The target is the DNA-directed RNA polymerase subunit Rpo11 from Archaea.

Target sequence: MPVKLLKNEGSELRLRLIGEDHTTLQLFRSRLNANPKVEYANYFTGHPDLDEPELFVRVKKGAKADKIVQDLCADIAKEFAGLAN

Starting binder, a nanobody, numbered straight along its chain: QVQLVESGGGLVQPGGSLRLSCAASGFTISRAMMSWVRQAPGEGFEWVSSIFPFGFTADGDSAKGRFTTSRDDAKNTLYLQMSNLQPEDTGVYYCATFTVRGNRPVVGSWGQGTQVTVSS

Modelled complex:
Amino acid sequence: MPVKLLKNEGSELRLRLIGEDHTTLQLFRSRLNANPKVEYANYFTGHPDLDEPELFVRVKKGAKADKIVQDLCADIAKEFAGLAN
Amino acid sequence: QVQLVESGGGLVQPGGSLRLSCAASGFTISRAMMSWVRQAPGEGFEWVSSIFPFGFTADGDSAKGRFTTSRDDAKNTLYLQMSNLQPEDTGVYYCATFTVRGNRPVVGSWGQGTQVTVSS
């Protein structure tokens, strides 16, 4: 399984990727931190021997981190759709 | 190096179903942002759906409620399960990768497409 859900507790979301994808993680970090409902987003590699990159997102009270990530995915897809047209 | 090969298209009656496949080589599909895109005769491209490494998917308006995008990481293959097909769904269906430049998605690679024809 390339993605493991580590934590989904309303205002926080942690996902672990199997395998490295810095391009995707960098895009998500940049876009999430620009979102006014996001307090903090980052990724890290974890333990260098065995761990995979992890995306962490914490959002403001009253927002849901998984929905914010889902909405970001929809926005990215629409940007791609504009390029395809 | 990167190749995307679509298959599974064909002729179906309205209300029918098809599953399209996109076999990928030269990269690992589980790490990619990928999309299904279609083109009707004489028209521009229309985004159908996208899939992301985190298990998230996004559907265009035409796909919501009828099409499901998934992947099989072991086979390095992306799928589009289409149901309740209508004549307006007729067209060539492509899979594509996208990557990132300057915090923006850009088109990576396209497949050659597979024809779907829905005719009464």
């Amino acid at each position: 399984m390339p993605v493991k859900l580590l934590k989904n507790e309303g205002s926080e979301l942690r996902l672990r990727l199997i395998g490295e994808d810095h391009t995707t993680l960098q895009l998500f970090r940049s876009r999430l931190n620009a979102n006014p409902k996001v307090e903090y987003a980052n990724y890290f590699t974890g333990h260098p021997d065995l761990d995979e990159p992890e995306l962490f997102v914490r959002v403001k009270k009253g927002a849901k981190a998984d929905k914010i990530v889902q909405d970001l995915c929809a926005d990215i897809a629409k940007e791609f759709a504009g390029l395809a047209n | 190096q990167v190749q995307l090969v679509e298959s599974g298209g064909g002729l179906v009656q309205p209300g029918g179903s098809l599953r399209l496949s996109c076999a990928a080589s030269g990269f690992t599909i589980s790490r990619a942002m990928m999309s299904w895109v279609r083109q009707a005769p004489g028209e521009g491209f229309e985004w159908v759906s996208s899939i992301f490494p985190f298990g998230f998917t996004a559907d265009g308006d035409s796909a919501k409620g009828r099409f499901t995008t998934s992947r099989d990481d072991a086979k390095n293959t992306l799928y589009l399960q289409m149901s309740n097909l209508q004549p307006e769904d007729t067209g060539v269906y492509y899979c594509a990768t996208f990557t990132v430049r300057g915090n923006r998605p850009v088109v990576g690679s396209w497949g050659q497409g597979t024809q779907v024809t829905v005719s009464s």

What follows reports predicted structures and predicted changes in binding, not measured ones.

The first mutant carried F54Y + P105G, one replacement in CDR2 and one in CDR3. It was predicted to bind worse than the starting design, which therefore remained the parent. In the parent, the binder's F54 sat among the target's L15, L17, L25, F28 and L55, a wholly greasy set, while P105 lay against I76 and E79 on a target helix. The model could not place the mutant reliably, so its new contacts are unknown. Tyrosine's polar hydroxyl may have suited that greasy pocket poorly, but glycine also removed the side chain at 105, and the two effects cannot be separated.

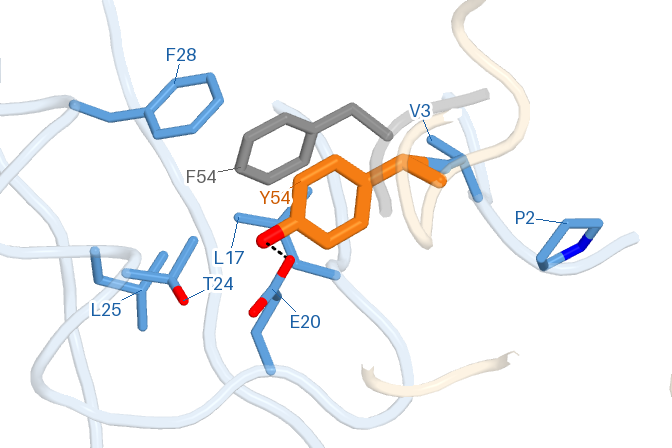
F54Y, with the old side chain in gray, the new one in orange and the target's residues, among them L17, L25 and F28, in blue. Here and below, any dashes link polar atoms that lie close in one sampled model; the text counts only contacts that most of the models share.

The next mutant carried N103G, in CDR3. The replacement was predicted to be harmless, with no clear gain or loss, and the parent was kept. The binder's N103 had made two hydrogen bonds to the target's R31, one through its backbone and one through its side chain. Glycine has no side chain to offer, so only the backbone bond survived. The side-chain bond was probably worth little here, perhaps because it was exposed to water.

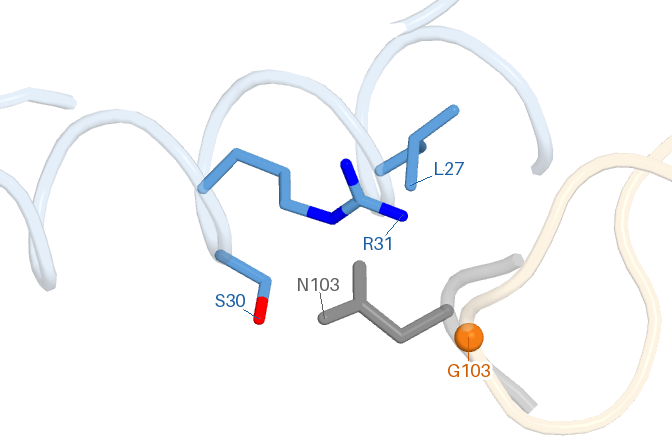
N103G, shown with the target's L27, S30 and R31.

P53F + N103L came next, pairing a CDR2 replacement with one in CDR3. This mutant was a better predicted binder, and it became the new parent. At 53, proline had touched only the target's T24; phenylalanine reached L17, E20, T24 and F28. At 103, leucine lost the side-chain hydrogen bond to R31 but kept the backbone one, and it gained contact with Q26, L27 and S30. Both replacements put more greasy surface against the target, which probably helped, though their shares of the gain are unknown.

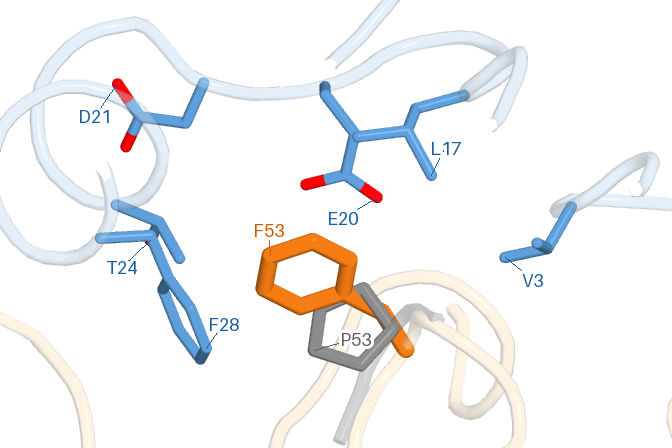
P53F, shown with the target's L17, E20, T24 and F28.

The following mutant joined F56Y in CDR2 to F98I + P105V in CDR3. It ranked higher than its parent in the predictions, and all three replacements were carried forward. Tyrosine at 56 kept the contacts phenylalanine had made with the target's V69, Q70 and C73. Isoleucine at 98 still lay on F80. Valine at 105 held on to I76 and E79 and added F80, so a slightly larger greasy contact there is one plausible source of the gain. Elsewhere the backbone hydrogen bond from the binder's T57 to Q70 was lost, and no single replacement can be credited.

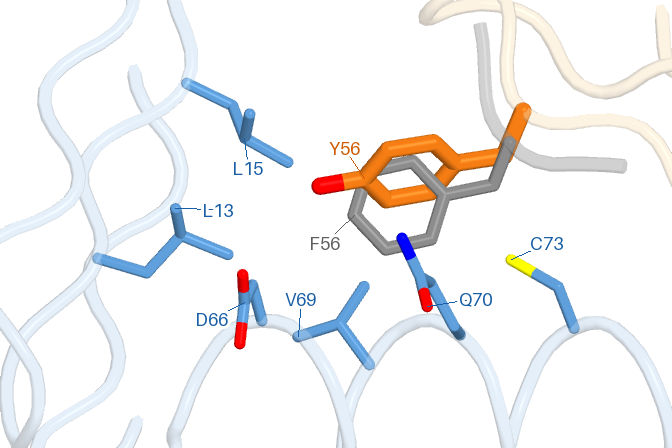
F56Y, shown with the target's D66, V69, Q70 and C73.

I98L was then tried alone, swapping one greasy side chain for another of the same size. The mutant was predicted to bind worse, and the parent stood. Leucine touched the target's F80 just as isoleucine had, so the direct contact does not explain the drop. Around it, however, the binder's V105 lost F80, and R31 lost a side-chain hydrogen bond to the backbone of the target's G19. Shape, rather than greasiness, may be what mattered at 98.

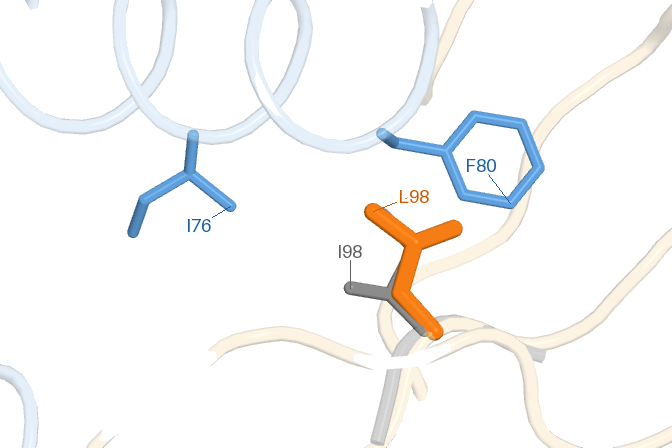
I98L, shown with the target's I76 and F80.

In the next mutant, R31G in CDR1 was combined with Y56L in CDR2. Together they were predicted to be harmless, leaving affinity about where it was, and the parent was retained. The binder's R31 had held G19 through its side chain; glycine left only faint contact with P2, I18 and E20. Leucine at 56 kept Q70 but gave up V69 and C73. With so much contact lost at no predicted cost, neither side chain looked indispensable in this setting, although one change could have masked the other.

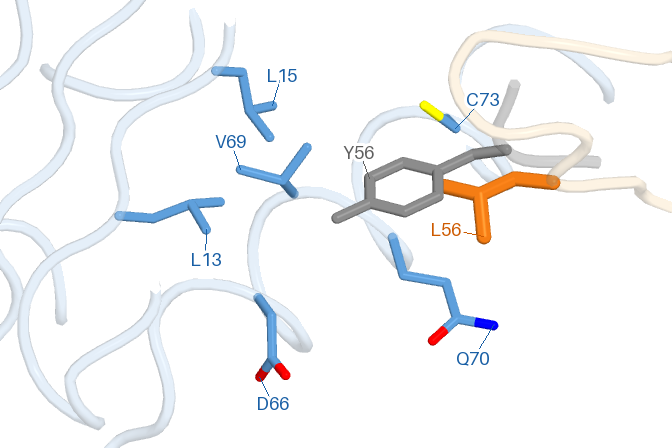
Y56L, shown with the target's V69, Q70 and C73.

R31Q + F52W again touched CDR1, this time with a change at the centre of CDR2. This mutant was predicted to be a far poorer binder, and the parent was unchanged. The binder's F52 had rested on C73, I76 and A77, along one target helix, while R31 bonded to the backbone of G19. The model gave no dependable placement for the mutant. Tryptophan is larger than phenylalanine and may have been too big for the space against that helix, but the glutamine cannot be excluded as a contributor.

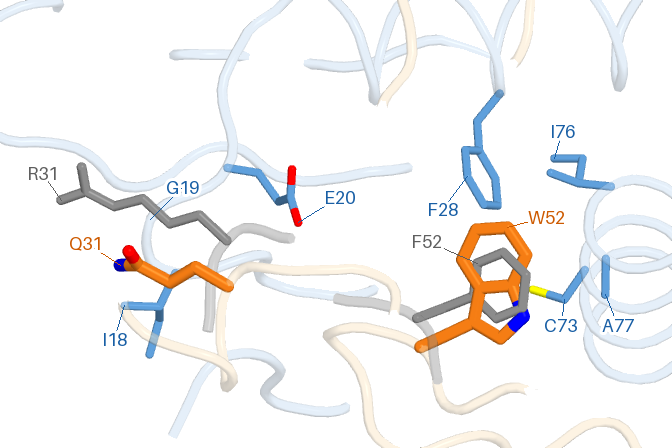
F52W and R31Q, shown with the target's G19, E20, C73, I76 and A77.

The mutant after that carried F53I in CDR2 and A96L + R104N in CDR3. It ranked lower in the predictions, so none of the three was kept. Isoleucine at 53 still met the target's E20 and T24 but lost L17 and F28, both greasy. Leucine at 96 stayed on F80, and position 104 had only light contact with L27 and R31 before and after. The binder's Y56 even gained a hydrogen bond to D66. The loss of an aromatic ring at 53 is the most visible deficit, though it was not tested alone.

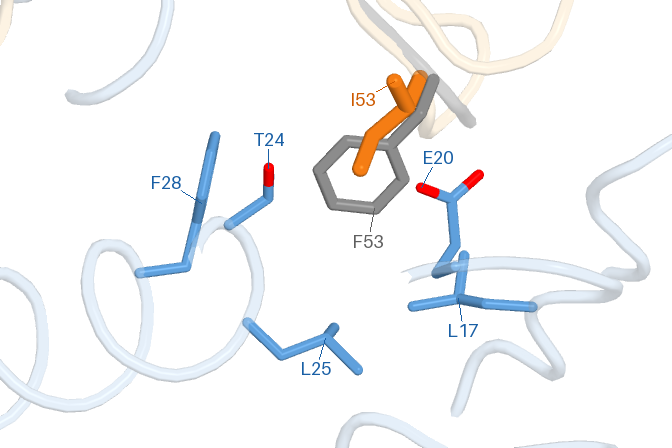
F53I, shown with the target's L17, E20, T24 and F28.

F52Y + A96D + V106P combined a CDR2 replacement with two in CDR3. The mutant was predicted to bind far worse, and the parent stayed in place. In the parent, F52 covered the target's C73, I76 and A77, the small A96 sat against F80, and V106 only grazed L83. No trustworthy pose emerged for the mutant. Aspartate would have set a negative charge beside the greasy ring of F80, a likely penalty, but the tyrosine and the proline were changed at the same time.

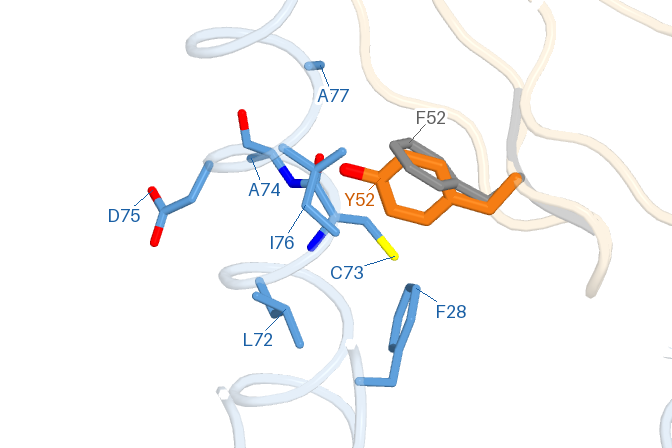
F52Y, laid onto the earlier design's pose, with the target's C73, I76 and A77.

R104M, a single CDR3 replacement, exchanged a charged side chain for a greasy one. It was predicted to be neutral, and the parent carried on unaltered. Arginine had made only light contact with the target's L27 and R31; methionine kept a light touch on L27 alone. A side chain that leans so little on the target probably has little to lose, and the positive charge evidently earned nothing noticeable in the prediction.

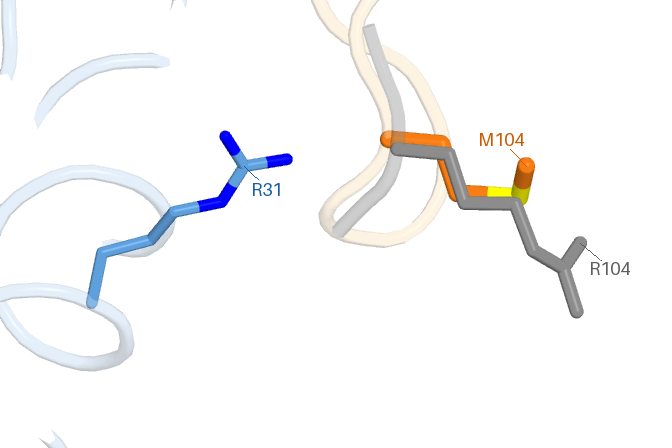
R104M, shown with the target's R31.

The next mutant held S30T in CDR1 and F52Y + F54S in CDR2. It was predicted to be a much poorer binder, and the parent was kept. The binder's S30 had no steady contact with the target, whereas F52 lay on C73, I76 and A77, and F54 lay among L15, L17, F28, V69 and C73. The mutant's placement was unreliable, so the lost contacts cannot be listed. Two polar hydroxyls had been introduced where the parent had purely greasy rings, which probably hurt, but the result does not say which position was to blame.

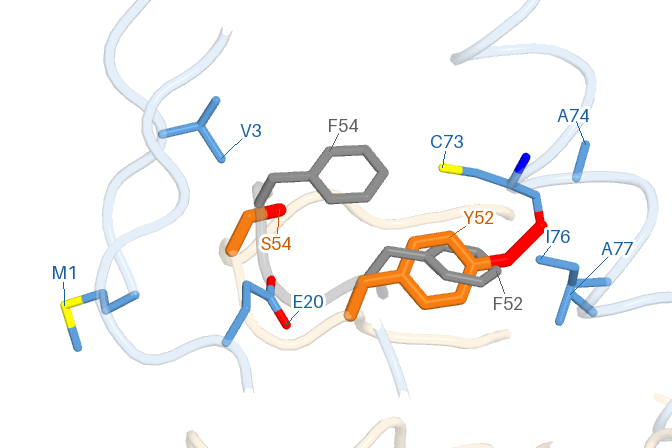
F52Y and F54S, shown with the target's V3, C73, I76 and A77.

F52L + L103N followed, one replacement in each of CDR2 and CDR3. The predictions put this mutant far below its parent, which was left as it was. Leucine at 52 kept the target's C73 and A77 but lost I76. Asparagine at 103 gave up Q26, L27 and S30, retaining only a backbone hydrogen bond to R31. Knock-on losses appeared too: the binder's R31 no longer bonded to G19, and F53 left L17. Shedding greasy contact at both sites probably explains part of the fall, without showing how it divides.

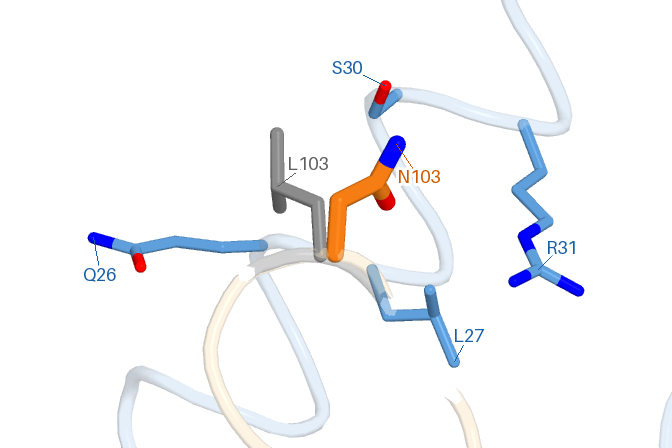
L103N, shown with the target's Q26, L27, S30 and R31.

S50V in CDR2 was next paired with V100P in CDR3. The pair was predicted to be harmful, though not drastically so, and the parent remained. The binder's S50 had only brushed the target's A77, and valine pressed on it more fully. Proline at 100 kept T23 and L27 and added T24. The binder's F52 also gained F28, while L103 traded Q26 for a backbone hydrogen bond to R31. On balance contact grew, so the contacts do not explain the poorer ranking.

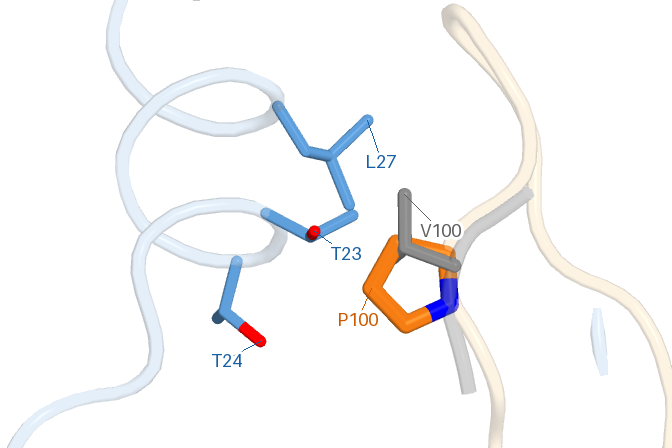
V100P, shown with the target's T23, T24 and L27.

Another mutant carried F54A alone, cutting a large aromatic side chain in CDR2 down to a methyl group. It was predicted to bind far better, and it became the new parent. Phenylalanine had touched the target's L15, L17, F28, V69 and C73; alanine made only light contact with V3 and L15. Meanwhile the neighboring F53 gained L15 and L55 while giving up E20, and the binder's T57 regained its backbone hydrogen bond to Q70. The smaller side chain may have made room for F53 to take over the greasy pocket, yet the contacts alone would not have foretold so large a gain.

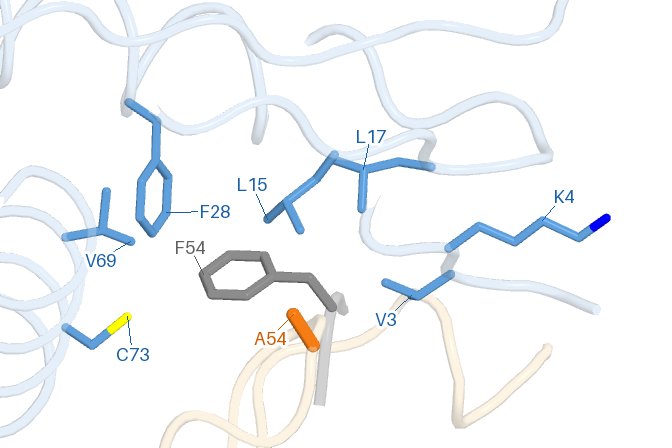
F54A, shown with the target's L15, L17, F28, V69 and C73.

S30T + S35V in CDR1 and F52W in CDR2 were then introduced together. The mutant was predicted to bind far worse, and the parent held. Threonine at 30 lost the target's P2, valine at 35 kept F80, and tryptophan at 52 kept C73, I76 and A77 while adding F28. The binder's W47, however, lost F80 and A81 and shifted toward A74. The added bulk may have crowded the interface and disturbed its neighbors, though the three replacements were not separated.

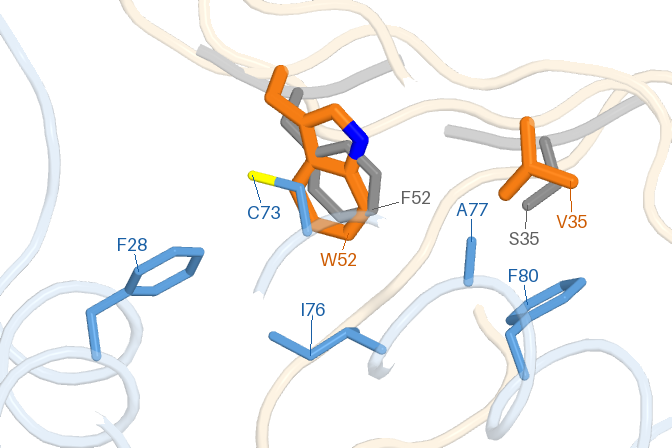
F52W and S35V, shown with the target's F28, C73, I76, A77 and F80.

F52S + V107P put a small polar residue in CDR2 and a proline in CDR3. This, too, ranked far lower in the predictions, and neither replacement was adopted. The parent's F52 covered the target's C73, I76 and A77, and its V107 lay on F80, L83 and A84. The mutant could not be placed with confidence. Serine is too small and polar to replace a phenyl ring on a greasy helix face, a likely cause of trouble, but the proline may have contributed as much.

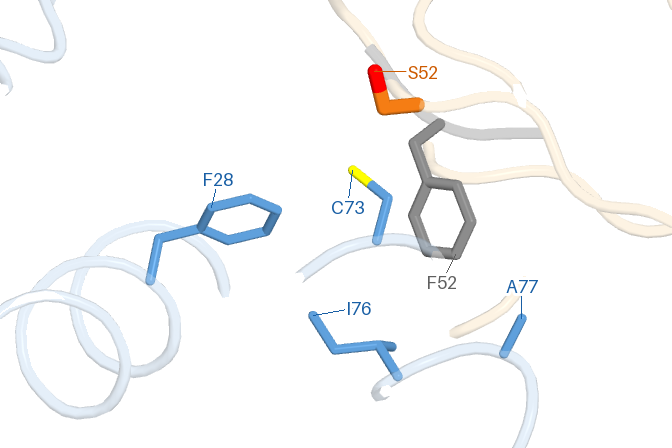
F52S, shown with the target's F28, C73, I76 and A77.

Y56D + T97R brought two charged residues in, one in CDR2 and one in CDR3. The combination was predicted to be strongly harmful, and the parent did not change. The binder's Y56 had lain across the target's V69, Q70 and C73, while T97 merely skimmed F80. No dependable pose was found for the mutant. Aspartate is small and negatively charged, poorly matched to V69 and C73, and arginine placed a charge near the ring of F80; either could have done the damage.

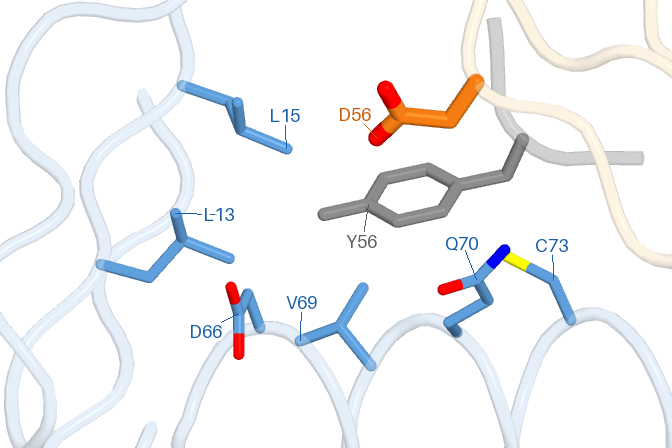
Y56D, shown with the target's D66, V69, Q70 and C73.

F52V + Y56H changed two neighboring aromatic contacts in CDR2. The mutant was a far poorer predicted binder, so the parent was retained. Valine kept the target's C73 and I76 but lost A77; histidine kept Q70 and C73 but lost V69. The binder's F53 also moved off L15, its T57 lost the backbone hydrogen bond to Q70, and V107 lost A84. Smaller or more polar side chains at both sites probably weakened the greasy contact, but their separate costs remain unknown.

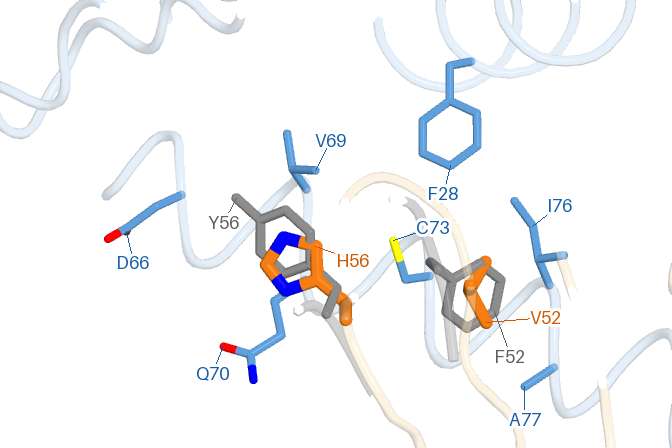
Y56H and F52V, shown with the target's V69, Q70, C73, I76 and A77.

S50V in CDR2 was combined with I98P + V105G in CDR3. The mutant was predicted to be far worse, and the parent was left standing. In that parent, S50 brushed the target's A77, I98 lay on F80, and V105 touched I76, E79 and F80. The mutant had no reliable placement. Glycine removed all of valine's greasy side chain at 105, which probably cost contact with I76 and F80, though the other two replacements cloud the cause.

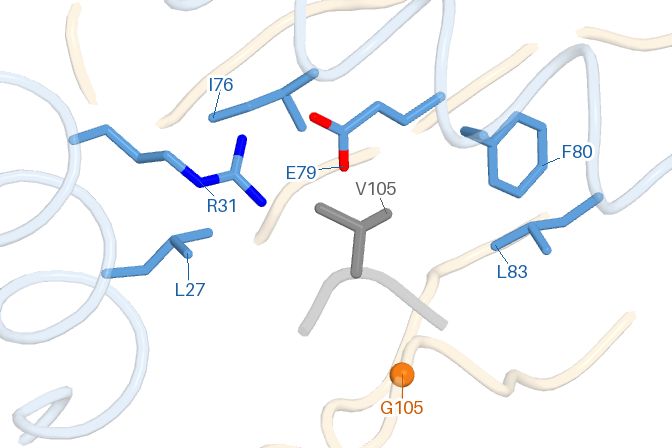
V105G, laid onto the earlier design's pose, with the target's I76, E79, F80 and L83.

The best design overall was therefore the F54A mutant, which also carried P53F, F56Y, F98I, N103L and P105V. It was predicted to bind far better than the starting nanobody.

Final binder: QVQLVESGGGLVQPGGSLRLSCAASGFTISRAMMSWVRQAPGEGFEWVSSIFFAGYTADGDSAKGRFTTSRDDAKNTLYLQMSNLQPEDTGVYYCATITVRGLRVVVGSWGQGTQVTVSS

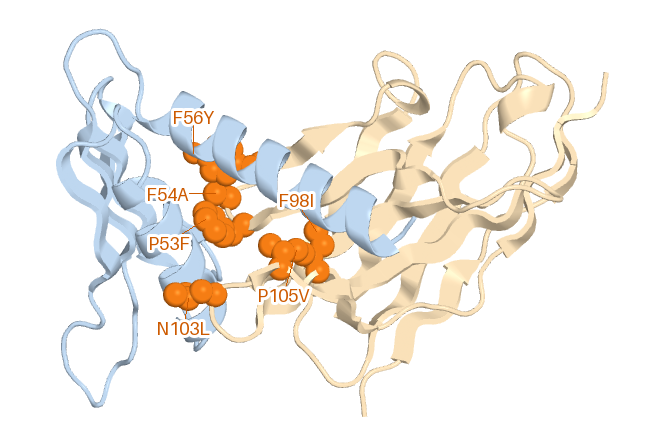
The whole final complex, with the target in pale blue, the binder in pale orange and the side chains that differ from the start as orange spheres.

The predictions favor a binder that lays greasy and aromatic side chains along two target helices, one running through T24, L27 and F28 and the other from V69 to A84. At 52, they favor phenylalanine against C73, I76 and A77: tryptophan, tyrosine, leucine, valine and serine all appeared in much poorer mutants, though always beside other changes. At 53, phenylalanine seems suited to L15, L17, F28 and L55, and isoleucine looked weaker, again in company. At 54, small and greasy is favored. Alanine's large gain was isolated, while tyrosine and serine appeared only in losing combinations.

At 56, tyrosine sits well on V69, Q70 and C73. Leucine was tolerated alongside R31G, but aspartate and histidine came with heavy losses. In CDR3, isoleucine at 98 is favored over leucine, a comparison made cleanly, and valine at 105 is a sensible partner for I76 and F80, with glycine there best avoided. Leucine at 103 accompanied a gain, but glycine in place of the original asparagine changed little, so its own worth is uncertain. Position 104 makes few demands, since methionine served as well as arginine.

What the predictions advise against is charge facing F80 or V69, extra bulk at 52, and proline within CDR3, with the caution that every such change was tested in combination. They also suggest that more contact is not always better: the largest single gain came from removing a ring, not adding one.